A nanobody against a streptococcal CheW-like domain

A serine sat in a loop at the middle of this site, between an aspartate and a leucine, offering a binder both its backbone and a small hydroxyl group. It belonged to the target, a CheW-like domain-containing protein from Streptococcus.

The target sequence was: MALNIVVDIPATIGSIFKFKEFRNKKKFNSDEIVGTSIVVFDSLGNEHIVVIDKLAEKLSVLNTLKVFDDVEFQDLQGKVYGTSREDSTSVQLRLALTADNIRKVD

The starting binder was a nanobody, numbered here sequentially along its chain: QVQLQESGGGLVQAGGSLRLSCKASGISSGGAFITWYRQAPGKERELVALIFSGDIPRTVDSVKGRFTISRDNVQNTVYLEMNNLKPEDTAVYYCNARLGFEPEKYWGQGTQVTVSS

The predicted pose of the binder on its target:
């Protein structure tokens, strides 16, 4: 049976997060920087990584963010995917998060 | 509506301990970040510690090992246990609730902590 899973991200993890850090996102098996990974906490206590397909220097707010500043993402989207080890019959579900931008919330 | 009330401040000698309380009411399902801030005279308000709705605490480096944040869900109260207090910890301590699922945040009125040398 095939399922089309639609994730309501604001209803699942909220829309206001605490900033932890950011990292350059590299292309798979490469040193090429293709975007920025933003690490945040939701109010339920979970860590999330939100990928933005813009270089960190194009996200000027990152220069002013401190750990635990309140942040909000533009067009935050997520999809569920499964991962498994080669010799395992179990699949672990993961949530892949992307956004167009980030801003500091007052 | 969310309401926050701090208590437990006072005068204490250096090396002493205090326990601050933040009684929170009206927090809807879906949780909030409950955060302690402090503001010393002539300085900007700074974050000290926070706790998530899952009772997971976090503290800033300057108070790590001395301050502990916790929650009592029966009494709807968040605590800040402050040990080995120093004169530089003197400040008004504020409780804050930032909702994660809605844009609102709320402040308490603050409680004074004075640490004498």
């Amino acid at each position: 049976m095939a399922l089309n899973i639609v994730v309501d991200i604001p209803a699942t993890i909220g829309s206001i997060f605490k900033f932890k850090e950011f990292r350059n996102k590299k292309k798979f098996n490469s040193d090429e920087i293709v975007g920025t990974s933003i690490v945040v906490f939701d109010s339920l206590g979970n860590e999330h990584i939100v990928v933005i397909d813009k270089l960190a220097e194009k996200l000027s707010v990152l220069n002013t963010l401190k750990v635990f500043d309140d942040v909000e993402f533009q067009d935050l989207q997520g999809k569920v995917y499964g991962t498994s080890r080669e010799d395992s019959t179990s699949v672990q579900l993961r949530l892949a998060l992307t956004a167009d931008n980030i801003r500091k919330v007052d | 509506q969310v309401q926050l009330q701090e208590s437990g401040g006072g005068l204490v000698q250096a090396g002493g301990s205090l326990r601050l309380s933040c009684k929170a009411s009206g927090i809807s399902s879906g949780g909030a970040f409950i955060t302690w801030y402090r503001q010393a005279p002539g300085k900007e308000r700074e974050l000290v510690a926070l706790i998530f709705s899952g009772d997971i605490p976090r503290t800033v480096d300057s108070v790590k090992g001395r301050f502990t944040i916790s929650r009592d869900n029966v009494q709807n109260t968040v605590y800040l246990e402050m040990n080995n207090l120093k004169p530089e910890d003197t400040a008004v301590y504020y409780c804050n609730a930032r909702l994660g699922f809605e844009p609102e945040k709320y402040w308490g009125q603050g409680t004074q902590v004075t640490v004498s040398s």

All structures and binding effects came from computation, and none was measured.

At the start, the nanobody's CDR2 lay along the target's F41 to G45, hydrogen bonding with that serine, S43. Binder F33 touched target K18, while binder L47, L50 and R58 gathered around target F68. In CDR3, R98 formed a salt bridge with target D70, and F101 rested on target T12 to G14. Each mutant was compared with the working design, the best one up to that point.

We began with S53->R in CDR2, where the serine hydrogen bonded to the backbone of target S43. When it was modeled, the complex was greatly stabilized, and this became the working design. Arginine kept the backbone pairing, made another hydrogen bond to S43 and packed against target S43 and L44, while framework Y37 gained a hydrogen bond to target K18. A long side chain with a polar tip probably suited this partly greasy, partly polar loop.

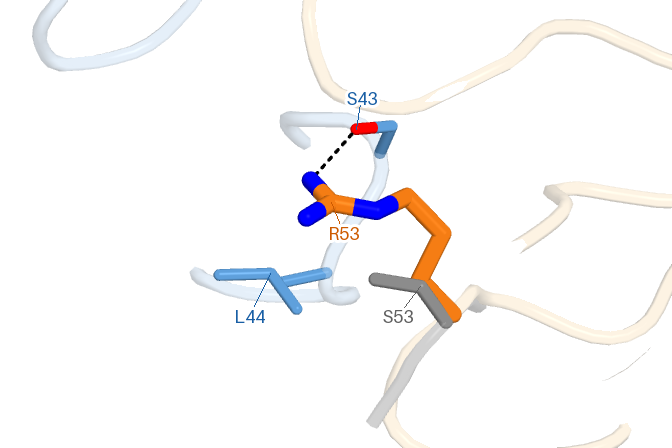
S53->R beside target S43 and L44, with the old side chain gray, the new one orange and target residues blue. These views use one predicted model apiece and draw its polar contacts as dashes; the text follows the consensus of the predictions, so the two can differ.

R53->W replaced that arginine, with its hold on target S43 and L44. The predicted complex was much weaker. Tryptophan retained the backbone pairing and touched L44, but the additional hydrogen bond disappeared, and binder F101 and P103 lost packing contacts. The rigid ring apparently could not stand in for a flexible hydrogen bond donor.

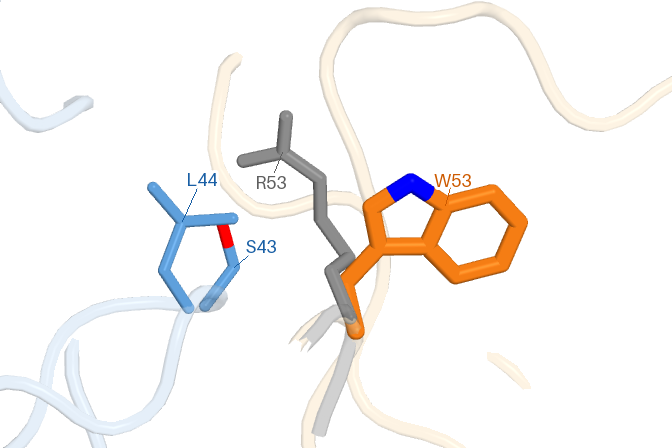
R53->W beside target S43 and L44.

F52->Y added a hydroxyl to the CDR2 ring lying against target F41, S43, L44 and G45. This mutant was predicted to bind far more weakly than the working design. It could not be placed reliably on the target, so we could only suspect that the spot left no room for a hydroxyl.

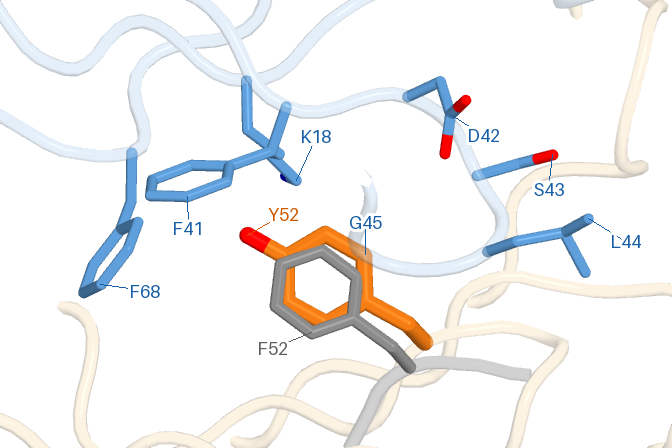
F52->Y with target K18, F41 to G45 and F68.

R58->Y changed a CDR2 arginine that leaned on target F68. It made the binder's expected binding much worse. Tyrosine still touched F68, but hydrogen bonds from binder Y37 to target K18 and from binder G100 to target S43 were lost. Pairing two aromatic rings may have shifted the nanobody at the expense of contacts elsewhere.

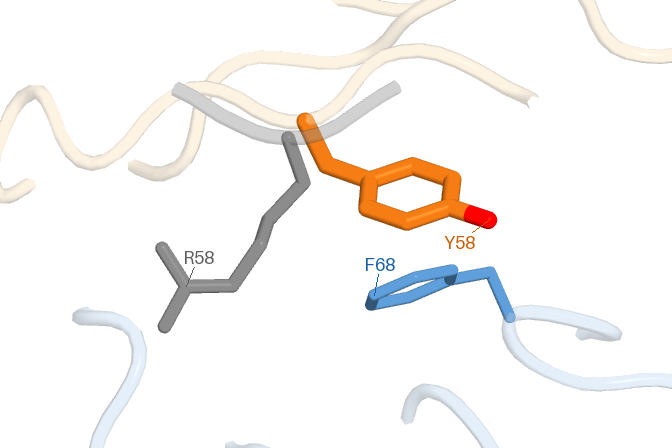
R58->Y beside target F68.

R53->G removed the side chain lying along target S43 and L44. In the model, the complex was destabilized. Only the backbone pairing survived at this position, and although binder F33 found new neighbors, the Y37 and G100 hydrogen bonds went. The arginine side chain seemed to help seat the wider interface.

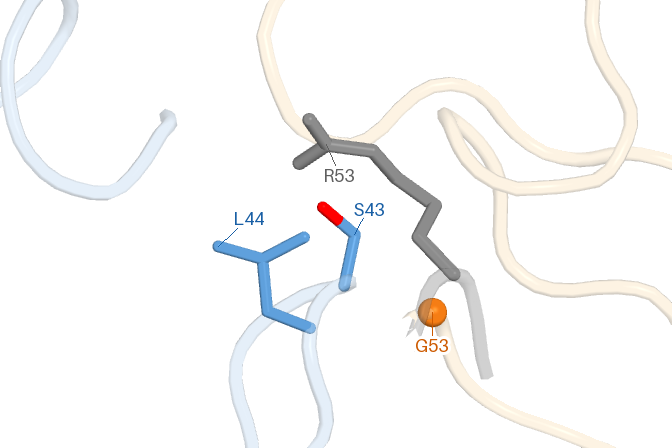
R53->G beside target S43 and L44.

I56->T altered a CDR2 residue that only grazed target L44 and G45. With it introduced, the computed complex was weaker. Threonine made no lasting contact, and binder F101 lost touch with target D42 and L44. Isoleucine may have supported the neighboring loops, though its own faint contacts explained little.

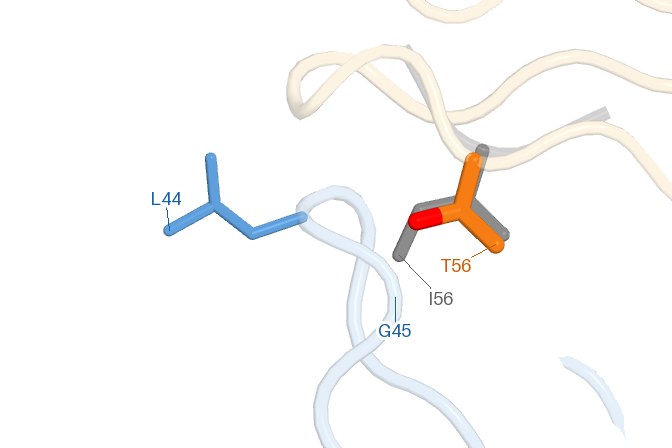
I56->T near target L44 and G45.

G100->P changed the CDR3 glycine whose backbone hydrogen bonded to target S43. The mutant was expected to bind much more weakly than the working design. The pose shifted, bringing new backbone bonds with target S15 and I16, while binder F101 slid from target T12 and I13 toward P10. Proline restricts the backbone and lacks an amide hydrogen, so it probably could not preserve the original arrangement.

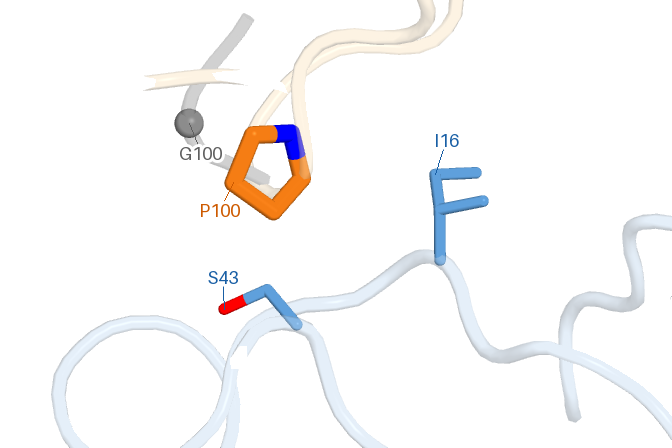
G100->P with target I16 and S43, the old binder laid onto the new pose.

F101->N replaced the CDR3 ring that covered target T12, I13, G14, D42 and L44. This made predicted binding worse. Asparagine touched G14 and hydrogen bonded to target S43, which in this design apparently fell short of repaying the lost packing.

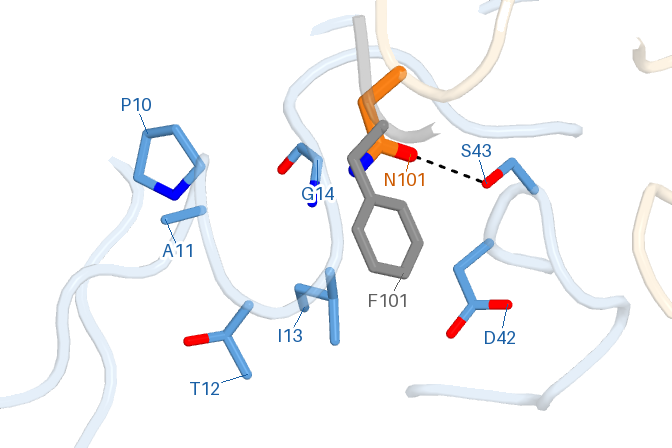
F101->N with target P10 to G14, D42 and S43.

F101->A cut the same broadly packed ring down to a methyl group. The modeled complex was severely destabilized. Alanine made only a backbone hydrogen bond to target S15, and the binder's Y37 and G100 hydrogen bonds vanished. It likely offered too little, in either surface or polar groups, to anchor CDR3.

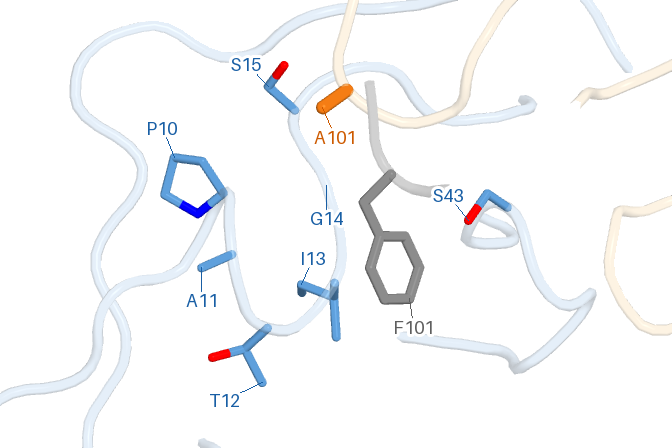
F101->A with target P10 to S15 and S43.

F33->M changed the CDR1 residue resting on target K18 and S43. The predicted complex was tighter, and the mutant became the working design, carrying M33 and R53. Methionine kept both neighbors, and binder L50 now also reached K18. A flexible nonpolar chain may have fitted around the lysine's hydrocarbon stem better than a ring did.

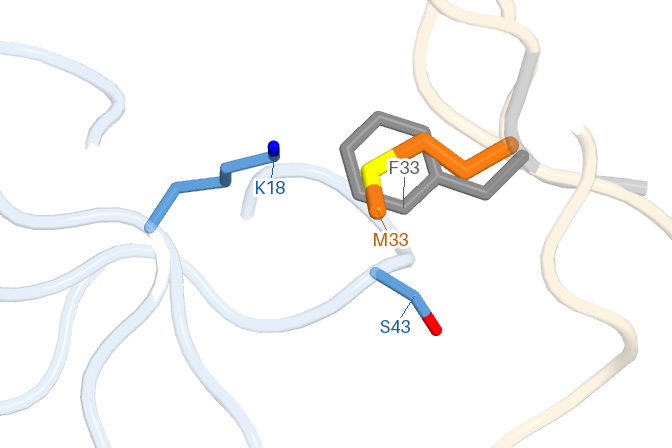
F33->M beside target K18 and S43.

F101->N was then made on this background, again removing the ring from target T12 to G14, D42 and L44. It was predicted to bind about as strongly as the working design, which kept F101. This time asparagine touched target I13 as well as G14, and hydrogen bonded to the target's A11 backbone as well as S43. Those extra contacts may have offset the missing ring, suggesting that the cost of a replacement depended on its background.

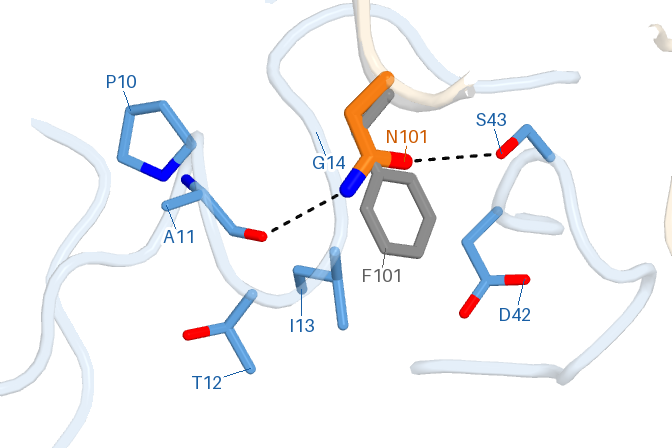
F101->N on the M33 background, with target P10 to G14, D42 and S43.

L50->Y enlarged a CDR2 leucine that touched target K18 and F68. It made expected binding far worse. No trustworthy binding arrangement emerged, leaving crowding between those target residues as a plausible but unconfirmed cause.

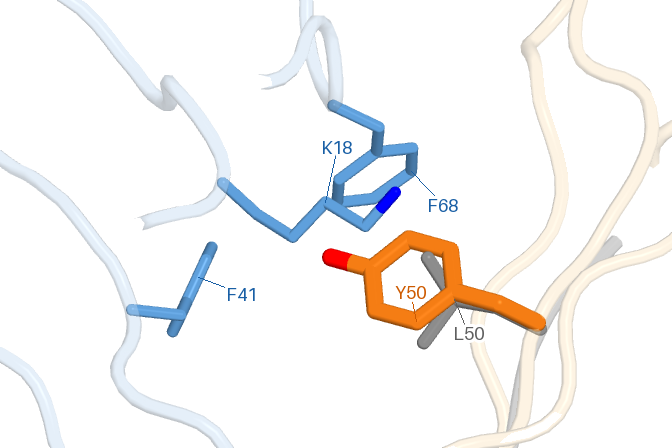
L50->Y with target K18, F41 and F68.

M33->H replaced the methionine against target K18 and S43. When it was modeled, the complex was strongly destabilized. Histidine kept K18 but lost S43, and binder L50 no longer reached K18. Being both rigid and polar, it probably fitted less well than either nonpolar residue had.

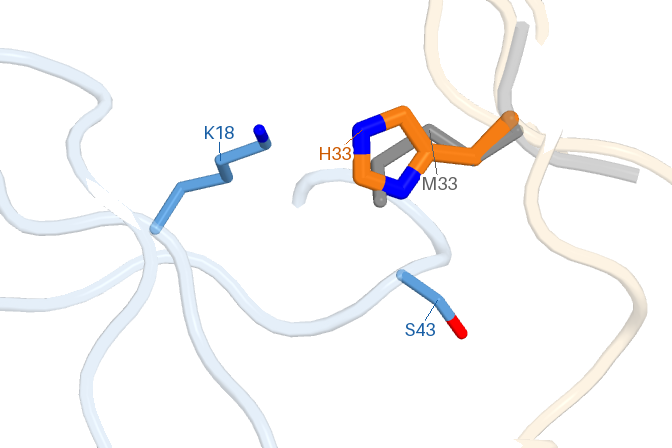
M33->H beside target K18 and S43.

F52->L exchanged the ring on target F41 and S43 to G45 for a smaller, branched side chain. The computed complex was much weaker. As with tyrosine, its geometry was too uncertain to interpret, hinting that hydrophobicity alone was not enough here.

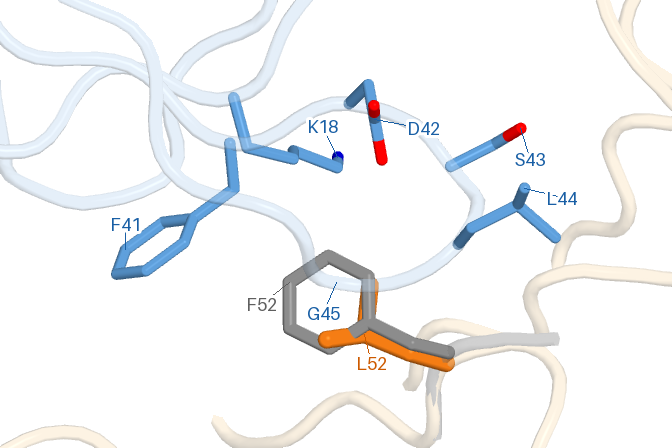
F52->L with target K18 and F41 to G45.

R53->K kept the positive charge at the position that bonded to target S43 and packed on L44. The mutant was predicted to bind more weakly than the working design. Lysine touched L44 but lost the hydrogen bonds to S43, so arginine's advantage probably lay in the shape and bonding of its guanidinium group more than in charge.

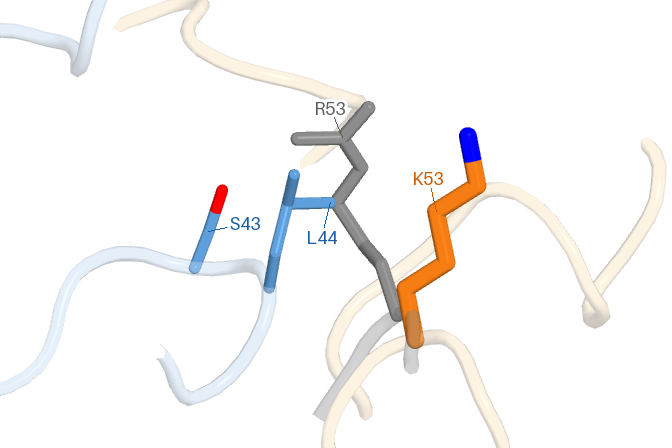
R53->K beside target S43 and L44.

P103->G removed a CDR3 proline that rested on target I16. This made modeled binding worse. Glycine had no persistent contact, and in the shifted pose binder R98 lost its packing on I16 and binder G100 its bond to target S43, despite some gains in CDR2. Proline likely supplied both a nonpolar surface and stiffness to the loop.

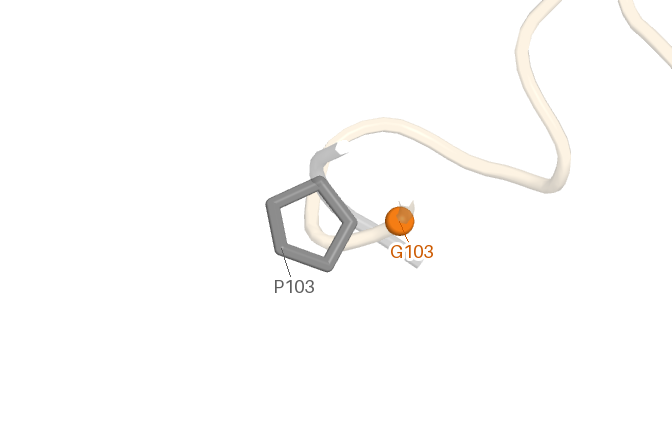
P103->G with the old binder laid onto the new pose and no target residue close enough to draw.

G54->S added a side chain to a CDR2 glycine that just brushed target S43 and L44. In the model, the complex was stabilized, and S54 joined M33 and R53 in the working design. Serine hydrogen bonded to the backbone of L44, apparently small enough to add a polar link without disturbing its neighbors.

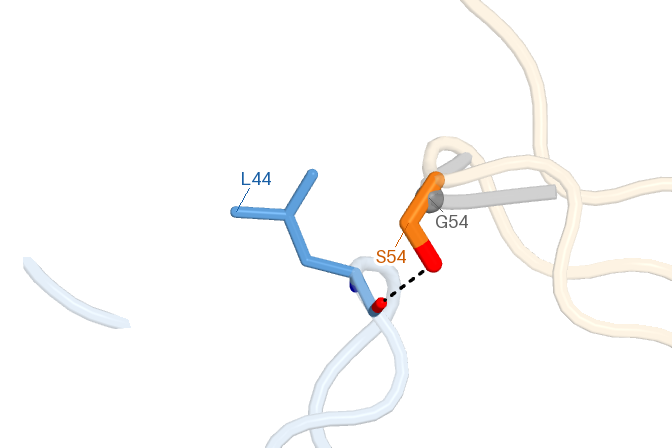
G54->S beside target L44.

F52->L was repeated with S54 present, again taking the ring off target F41 and S43 to G45. The predicted complex was far weaker. Leucine now touched the same target residues as phenylalanine, so the contacts did not explain the loss. The flat ring may simply have matched that surface more closely.

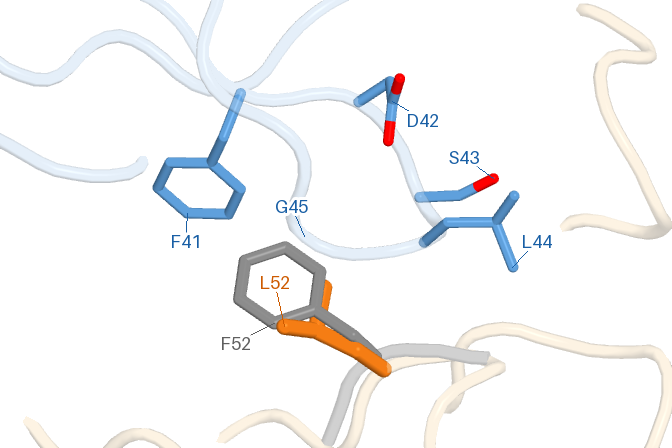
F52->L on the S54 background, with target F41 to G45.

R58->K replaced the arginine lying against target F68. This binder was expected to bind about as strongly as the working design, and R58 stayed. Lysine preserved the contact, suggesting that either long, flexible, positive side chain could serve where tyrosine had not.

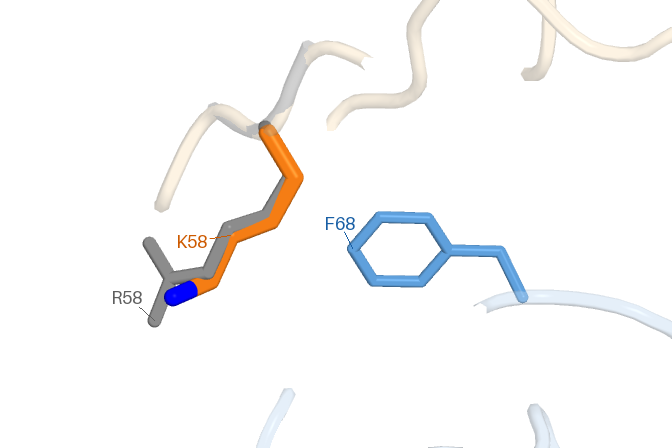
R58->K beside target F68.

The best design overall carried F33->M, S53->R and G54->S. It was predicted to bind far better than the starting nanobody, with a confidently modeled interface.

Its sequence was: QVQLQESGGGLVQAGGSLRLSCKASGISSGGAMITWYRQAPGKERELVALIFRSDIPRTVDSVKGRFTISRDNVQNTVYLEMNNLKPEDTAVYYCNARLGFEPEKYWGQGTQVTVSS

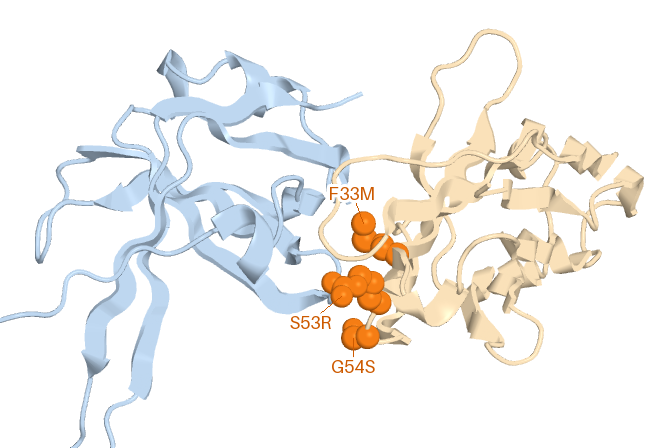
The whole final complex, with the target pale blue, the binder pale orange and the side chains that differ from the start as orange spheres.

Taken together, the predictions favored a binder that combined close packing with hydrogen bonds around the target's F41 to G45. That meant phenylalanine at binder position 52, arginine at 53, serine at 54 and glycine at 100, with isoleucine preferred over threonine at 56. Around target K18 and F68, they favored flexible nonpolar methionine at 33, leucine at 50 and arginine or lysine at 58, alongside the untested framework contacts from Y37 and L47.

In CDR3, they favored proline at 103 against target I16 and phenylalanine at 101 against target T12 to G14, although asparagine matched the latter on the M33 background. Binder R98 and K105 formed salt bridges with target D70, but neither was varied. The replacements to avoid, according to these models, were new rings at 50, 53 or 58, histidine at 33, tyrosine or leucine at 52, lysine at 53, proline at 100, and any that stripped the side chain from 53, 101 or 103.